The target is a MerR-family transcriptional regulator from Gammaproteobacteria, possibly just one domain of it. Its site is mostly helical, mixing hydrophobic and charged side chains, and the binder is a nanobody of 116 residues. Every structure and outcome here comes from prediction, with nothing measured.

Target sequence: MLIGRVSELTGATRKAIRHYESIGLITPPDRKGSYRIYNDHDVIVISMICRAKTLGFSLFEIKDIVSKKTKEKKLPIDLVYRLIDKKISDLKQEAEDLLLKMENLKEFKVDLVKEFT

Starting nanobody: EVQLVESGGGQVETGGSLRLSCQASGSLSGYRSIAWFRQRPGKEREFVATILIGSGTITYGSSVKGRFTISRDNAKSTVYLQMNSLKPEDTAVYYCYALAFFSLSWGQGTQVTVSS

Here is the predicted structure of the unmutated complex.
Amino acid sequence: MLIGRVSELTGATRKAIRHYESIGLITPPDRKGSYRIYNDHDVIVISMICRAKTLGFSLFEIKDIVSKKTKEKKLPIDLVYRLIDKKISDLKQEAEDLLLKMENLKEFKVDLVKEFT
Amino acid sequence: EVQLVESGGGQVETGGSLRLSCQASGSLSGYRSIAWFRQRPGKEREFVATILIGSGTITYGSSVKGRFTISRDNAKSTVYLQMNSLKPEDTAVYYCYALAFFSLSWGQGTQVTVSS
């Protein structure tokens, strides 16, 4: 299928799909003349990239996961599970840190009110 | 594994209406998109409509825009294609297509026949 249909089915923009190719996150698709022709495998990979981005992974982190794929054409699922668990833990810590920063700002505001009144 | 069950096909006169259903396995939230394609006699499979599950964004093929409506029922894990103002050119096998995050699947197809 052509890039426009892939964009509609995956929700990735045409620019994003071309960018994924340019940084080596997906393999170059087959061509019919000047047009890229995407197969089912390409569509699935683009869908996976879109999901990983919505879950908070950067393109660099996604490329790193893909580059650790060894000799086989399937994901190393145990590694993926561990990376997901680590991401959940990191996000939880970030949320706790943000809440602490909010508490510190509230305290600082109280101190300023006392000093200037 | 993704499993799709289409229903609602049949025979109808020109100008009539049909509603196709595609029941997908698991929750719809496990899918990137669900779409309808069709294959007219002697033609290649062509795009009809799609819905992105996360955003709710809908896209129609130009030949059905304004006549067909895609919708969903999350509780039933089902996507519908409401087909109004049917024409003989709409006669085809209609296929449900589901794009999950790690796989995609096609349904078995349901026949729609529009008589003149």
């Amino acid at each position: 299928m052509l890039i426009g249909r892939v964009s509609e089915l995956t929700g990735a923009t045409r620019k994003a799909i071309r960018h994924y190719e340019s940084i080596g996150l997906i393999t170059p698709p087959d061509r019919k003349g000047s047009y890229r022709i995407y197969n089912d495998h390409d569509v699935i990979v683009i869908s996976m990239i879109c999901r990983a981005k919505t879950l908070g992974f950067s393109l660099f982190e996604i490329k790193d996961i893909v580059s650790k794929k060894t000799k086989e054409k399937k994901l190393p699922i145990d590694l993926v599970y561990r990376l997901i668990d680590k991401k959940i833990s990191d996000l939880k810590q970030e949320a706790e840190d943000l809440l602490l920063k909010m508490e510190n700002l509230k305290e600082f505001k109280v101190d300023l009110v006392k000093e200037f009144t | 594994e993704v499993q799709l069950v289409e229903s609602g096909g049949g025979q109808v006169e020109t100008g009539g209406s049909l509603r196709l259903s595609c029941q997908a396995s698991g929750s719809l939230s496990g899918y990137r998109s669900i779409a309808w394609f069709r294959q007219r006699p002697g033609k290649e499979r062509e795009f009809v409509a799609t819905i992105l599950i996360g955003s709710g964004t809908i896209t129609y093929g130009s030949s059905v825009k304004g006549r067909f409506t895609i919708s969903r029922d999350n509780a039933k894990s089902t996507v519908y294609l409401q087909m109004n103002s049917l024409k003989p050119e709409d006669t085809a096998v209609y296929y449900c297509y589901a794009l999950a995050f790690f796989s995609l699947s096609w349904g078995q197809g349901t026949q729609v026949t529009v008589s003149s």

Numbering runs sequentially along each chain rather than by an antibody scheme, and all mutations are in the binder. At the start, its CDR1 and CDR2 loops and nearby framework meet target residues R5 and E8 through G11, while CDR3 reaches from target L9 across the helix bearing D40 to R51.

L99G is predicted to reduce affinity sharply. In CDR3, L99 rests against target T10, V43 and S47, and with glycine there the binder has no reliable placement. Removing the side chain probably empties a central part of the interface, and the starting design stays.

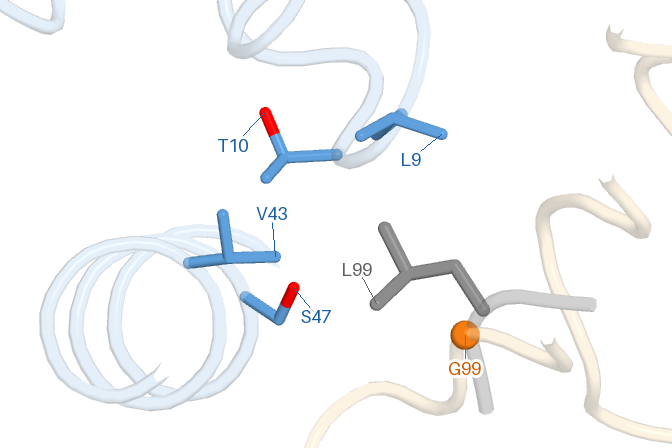
L99G beside target L9, T10, V43 and S47, with the old side chain gray, the new one orange and target residues blue. Dashes in these pictures mark polar contacts in a single prediction; the description keeps to bonds found in a majority of the models.

With A100R+F101I, modelled association seems to deteriorate. These CDR3 positions keep their backbone hydrogen bond to target S47 and their contact with R51, and I101 even adds target M48. The contacts do not explain the decline, and neither mutation can be blamed alone.

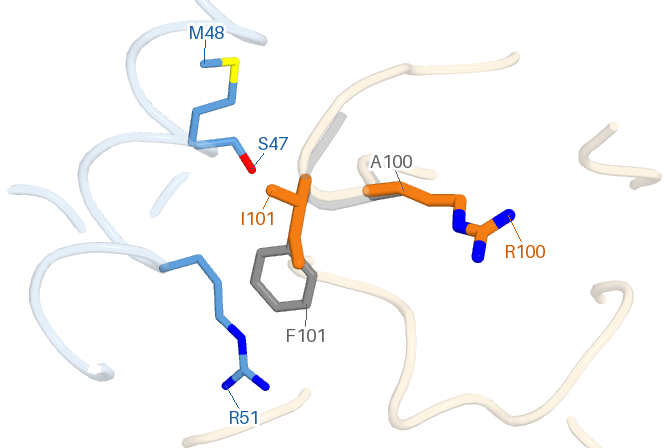
A100R+F101I near target S47, M48 and R51.

The L52G+Y97E variant is expected to bind far less tightly than the best design so far. L52 in CDR2 had covered target G11, and Y97 in CDR3 had met target L9, but now no dependable complex emerges. Lost packing and a charge beside leucine are both plausible causes.

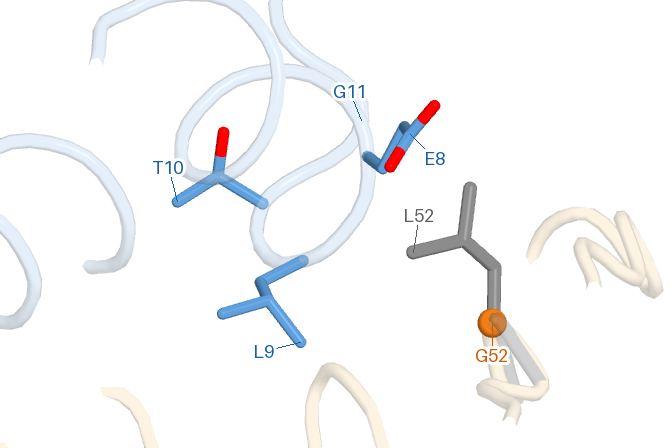
L52G laid onto the earlier design's pose, near target E8 through G11.

If L52N is made, predicted binding is poorer. Asparagine makes no stable target contact, and binder R32 and T50 lose target C50 and E8, respectively. Binder R32 gains a hydrogen bond to target S47 and binder L99 reaches target L9, without making up the loss. Target G11, which has no side chain, seems to suit a nonpolar cover.

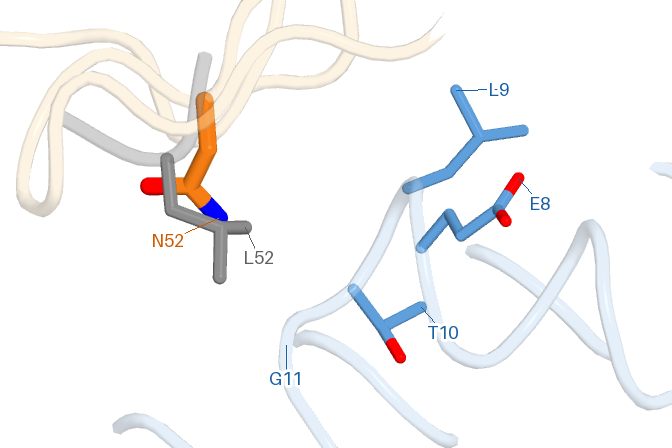
L52N beside target E8, L9, T10 and G11.

Set against the best design so far, I34F is computed to be a roughly equivalent binder. Neither residue at this CDR1 position holds a contact with the target, which may explain the indifference. The mutation is not kept.

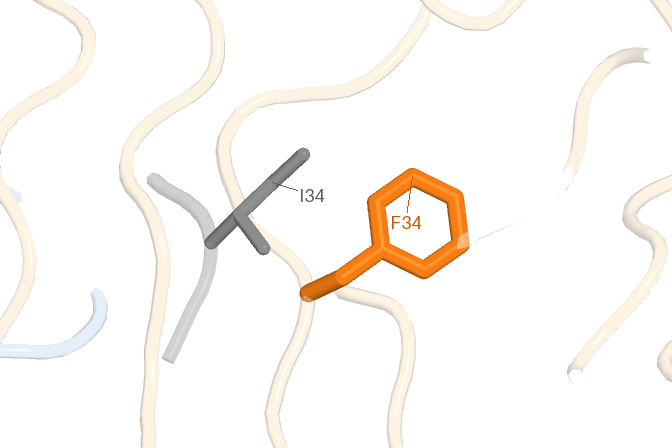
I34F, with no target residue close enough to draw.

L104I is predicted to enhance affinity, and becomes the best design so far. Both side chains at this CDR3 position lie against target D40, V43 and I44, so the contacts alone give no reason. Isoleucine branches closer to the backbone and may fit this largely hydrophobic patch more snugly.

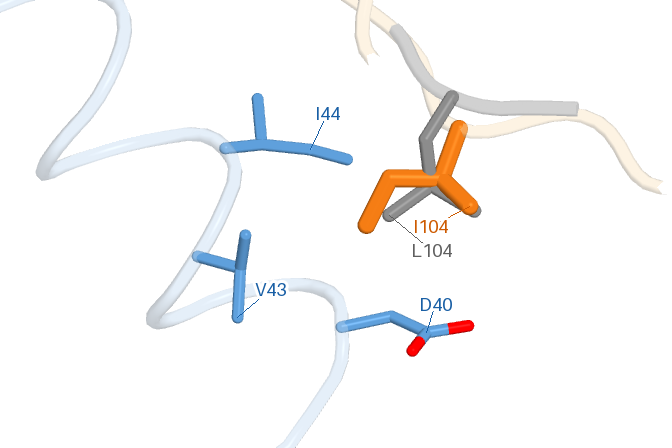
L104I against target D40, V43 and I44.

With F102V, predicted association weakens. The CDR3 phenylalanine spans target M48 and L75, whereas valine only grazes target I44. Binder F101 picks up M48, but valine appears too short to replace the ring, so F102 stays.

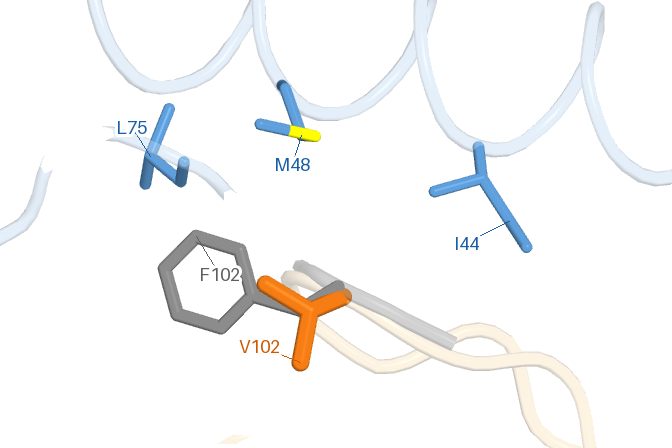
F102V among target I44, M48 and L75.

The L99Y variant is expected to bind much less tightly than the best design so far. In place of leucine's fit against target T10, V43 and S47, there is no convincing pose. Since glycine also fares badly, this space probably calls for a medium-sized side chain.

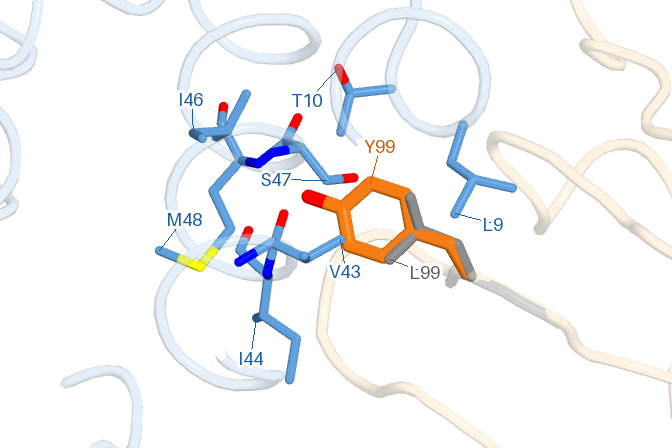
L99Y laid onto the earlier design's pose, near target L9, T10, V43 and S47.

If F102Y+I104S is made, binding is predicted to be far poorer. Y102 keeps target L75 but loses M48, and S104 keeps target I44 but loses D40 and V43. Binder S33 and L99 gain packing against target L9, and L99 against I44 too, without rescuing the variant. Both mutations add a hydroxyl at hydrophobic surface, and their costs cannot be separated.

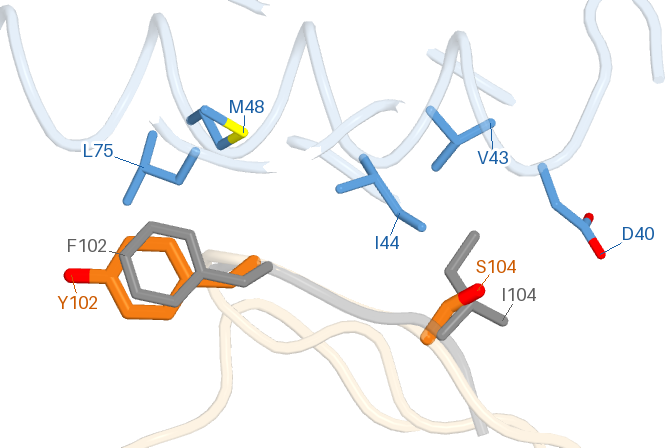
F102Y+I104S near target D40, V43, I44, M48 and L75.

L52T+F102V is a much weaker binder than the best design so far in the modelling. The residues that covered target G11, M48 and L75 both shrink, and no trustworthy pose remains. F102V alone costs less, suggesting that L52T adds to the damage.

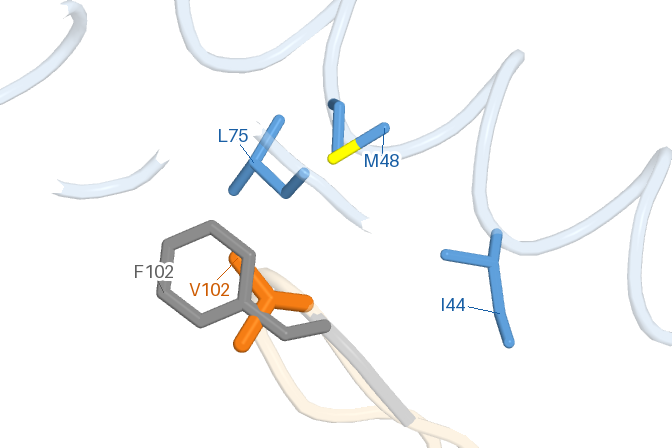
The F102V mutation near target I44, M48 and L75.

Y97H is predicted to lower affinity. Histidine still meets target L9, and binder S33 adds packing there, so no lost contact accounts for the result. A smaller, more polar ring may simply cover leucine less well.

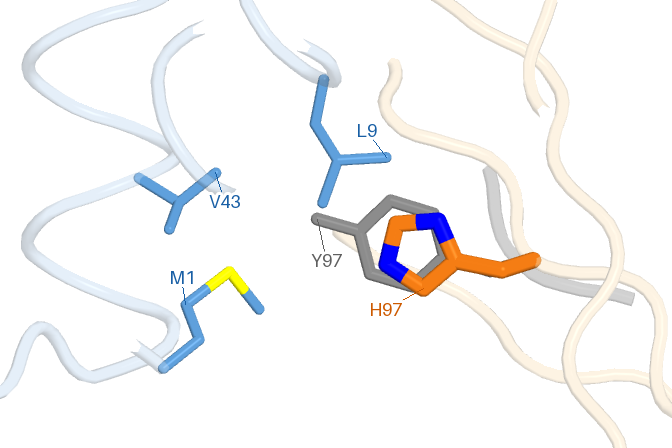
Y97H near target M1, L9 and V43.

With A35M+F101V, modelled association seems to deteriorate severely. A35 in CDR1 had only brushed target L9, while F101 lay against target R51, and the variant finds no reliable pose. Methionine may crowd the interface, or valine may offer R51 too little surface, but neither is tested alone.

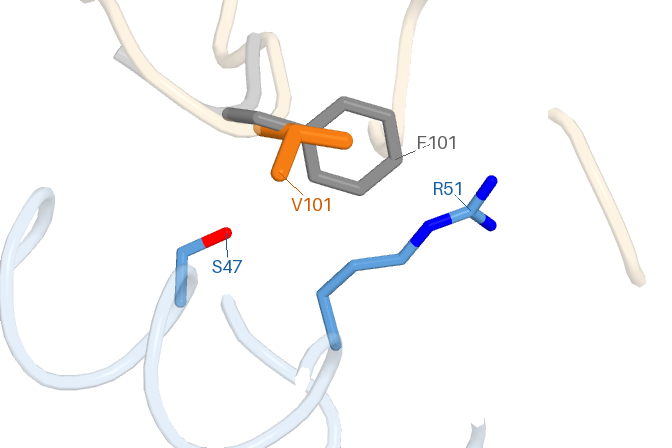
The F101V mutation near target S47 and R51.

The Y97M variant is expected to bind less tightly than the best design so far. Methionine is hydrophobic, yet it scarcely reaches target L9, where tyrosine sat in steady contact. Together with the histidine result, this suggests that the broad tyrosine ring matters.

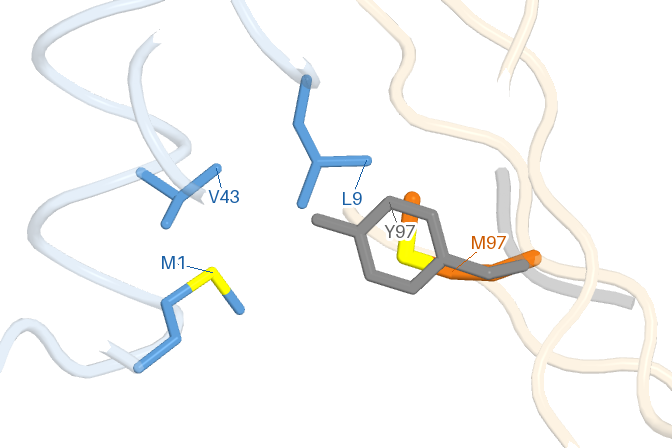
Y97M near target M1, L9 and V43.

If L52H+Y97M is made, predicted binding is much poorer. The original contacts with target G11 and L9 give way to an uncertain placement of the binder. The drop exceeds that of Y97M alone, so histidine is probably another poor substitute for L52.

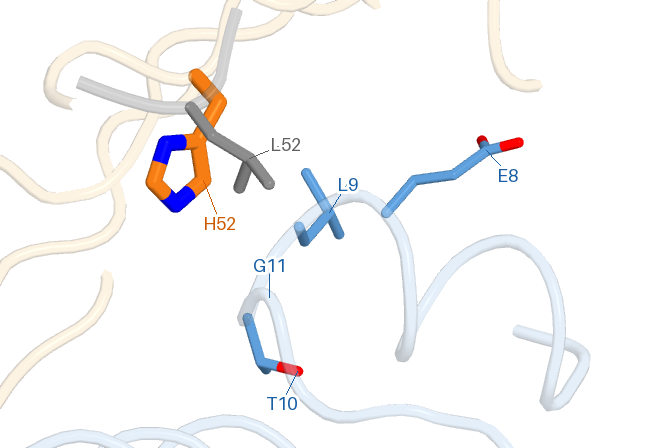
The L52H mutation beside target E8 through G11.

R32N is computed to be a stronger binder than the best design so far, and takes its place, with I104 retained. In CDR1, asparagine keeps arginine's packing on target T10 and the hydrogen bond to its backbone, then adds a hydrogen bond to target S47. Binder L99 also gains target L9. The compact amide seems well suited to bridging the two parts of the site.

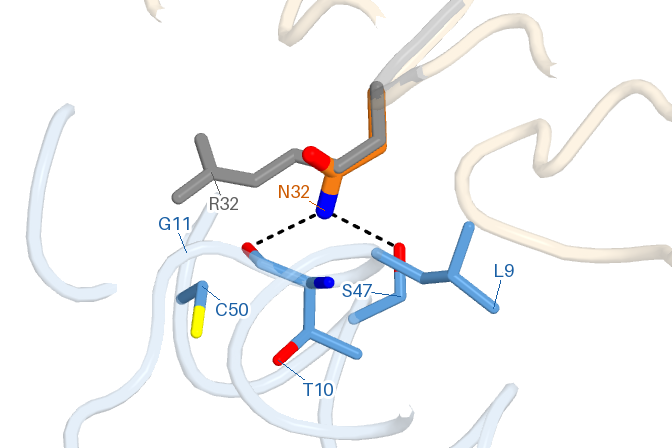
R32N among target L9, T10, G11, S47 and C50.

I104T is predicted to reduce affinity and is dropped. Threonine keeps target I44 but loses D40 and V43, as serine did. It branches like isoleucine, so branching is apparently not enough without the nonpolar bulk.

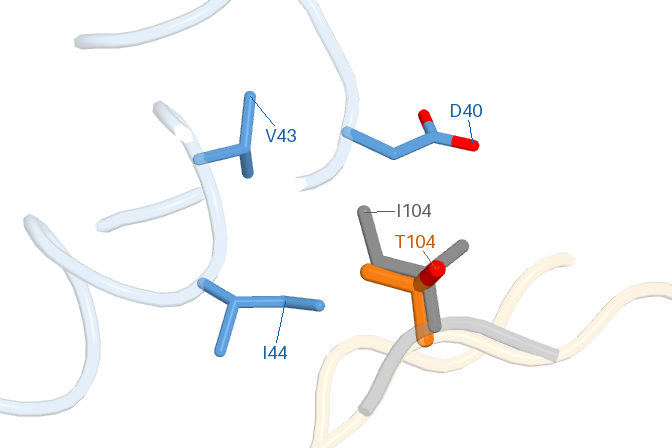
I104T near target D40, V43 and I44.

With A100G+F101Y, modelled association seems to improve, and this variant becomes the best design so far. The backbone hydrogen bond to target S47 and the ring's contact with target R51 both persist, leaving the gain unexplained by contacts. Glycine may relax the loop, or tyrosine may pair better with arginine, but the credit belongs to the pair.

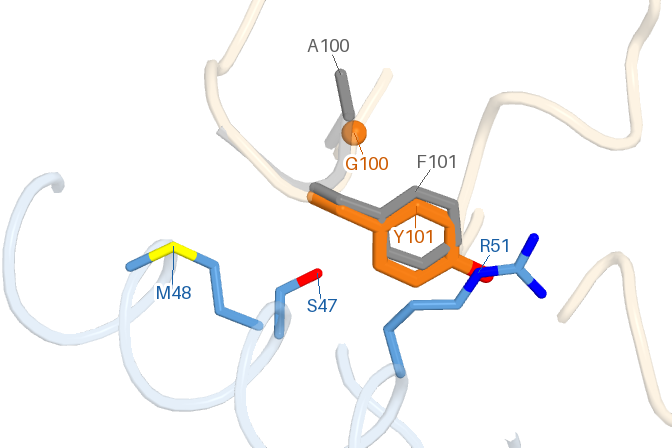
A100G+F101Y near target S47, M48 and R51.

The Y101R variant is expected to bind less tightly than the best design so far. Arginine still touches target R51 but brings two positive charges close together. Binder G100 loses its hydrogen bond to target S47 and binder L99 loses target L9, suggesting that repulsion disturbs the loop. Y101 stays.

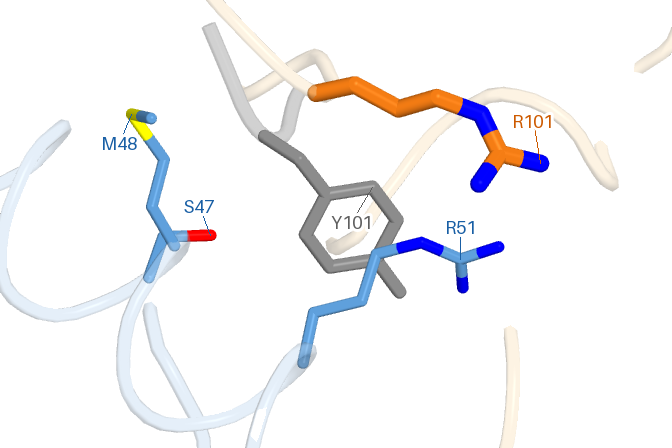
Y101R near target S47, M48 and R51.

The best design overall carries R32N+A100G+F101Y+L104I. It has a confidently modelled interface and is predicted to bind far better than the start.

Final nanobody: EVQLVESGGGQVETGGSLRLSCQASGSLSGYNSIAWFRQRPGKEREFVATILIGSGTITYGSSVKGRFTISRDNAKSTVYLQMNSLKPEDTAVYYCYALGYFSISWGQGTQVTVSS

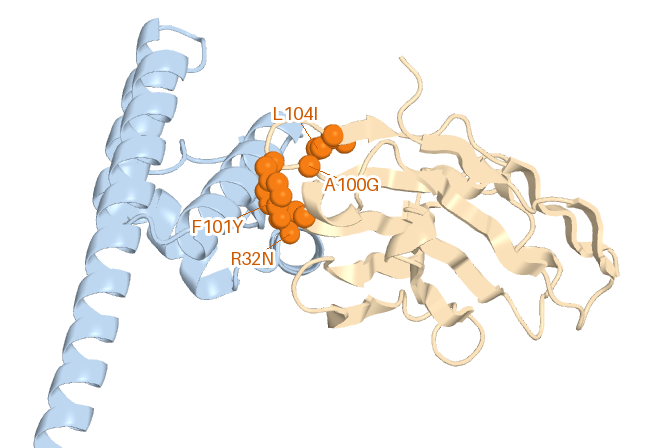
The final complex, with the target pale blue, the binder pale orange and the side chains that differ from the start as orange spheres.

For this target, the predictions favor a hydrophobic core of well-matched side chains. Binder position 99 does best with leucine against target L9, T10, V43 and S47, and position 104 with isoleucine against target D40, V43 and I44. Around them, the favored binder residues are L52 over target G11, Y97 on target L9 and F102 on target M48.

The predictions also favor hydrogen bonds from binder N32 to target S47 and the T10 backbone, and an uncharged aromatic ring at binder 101 against target R51, best seen as Y101 together with G100, whose backbone bonds to S47. They argue against much smaller or larger residues at 99, small polar ones at 52 or 104, less ring surface at 97 or 102, and a positive charge facing target R51.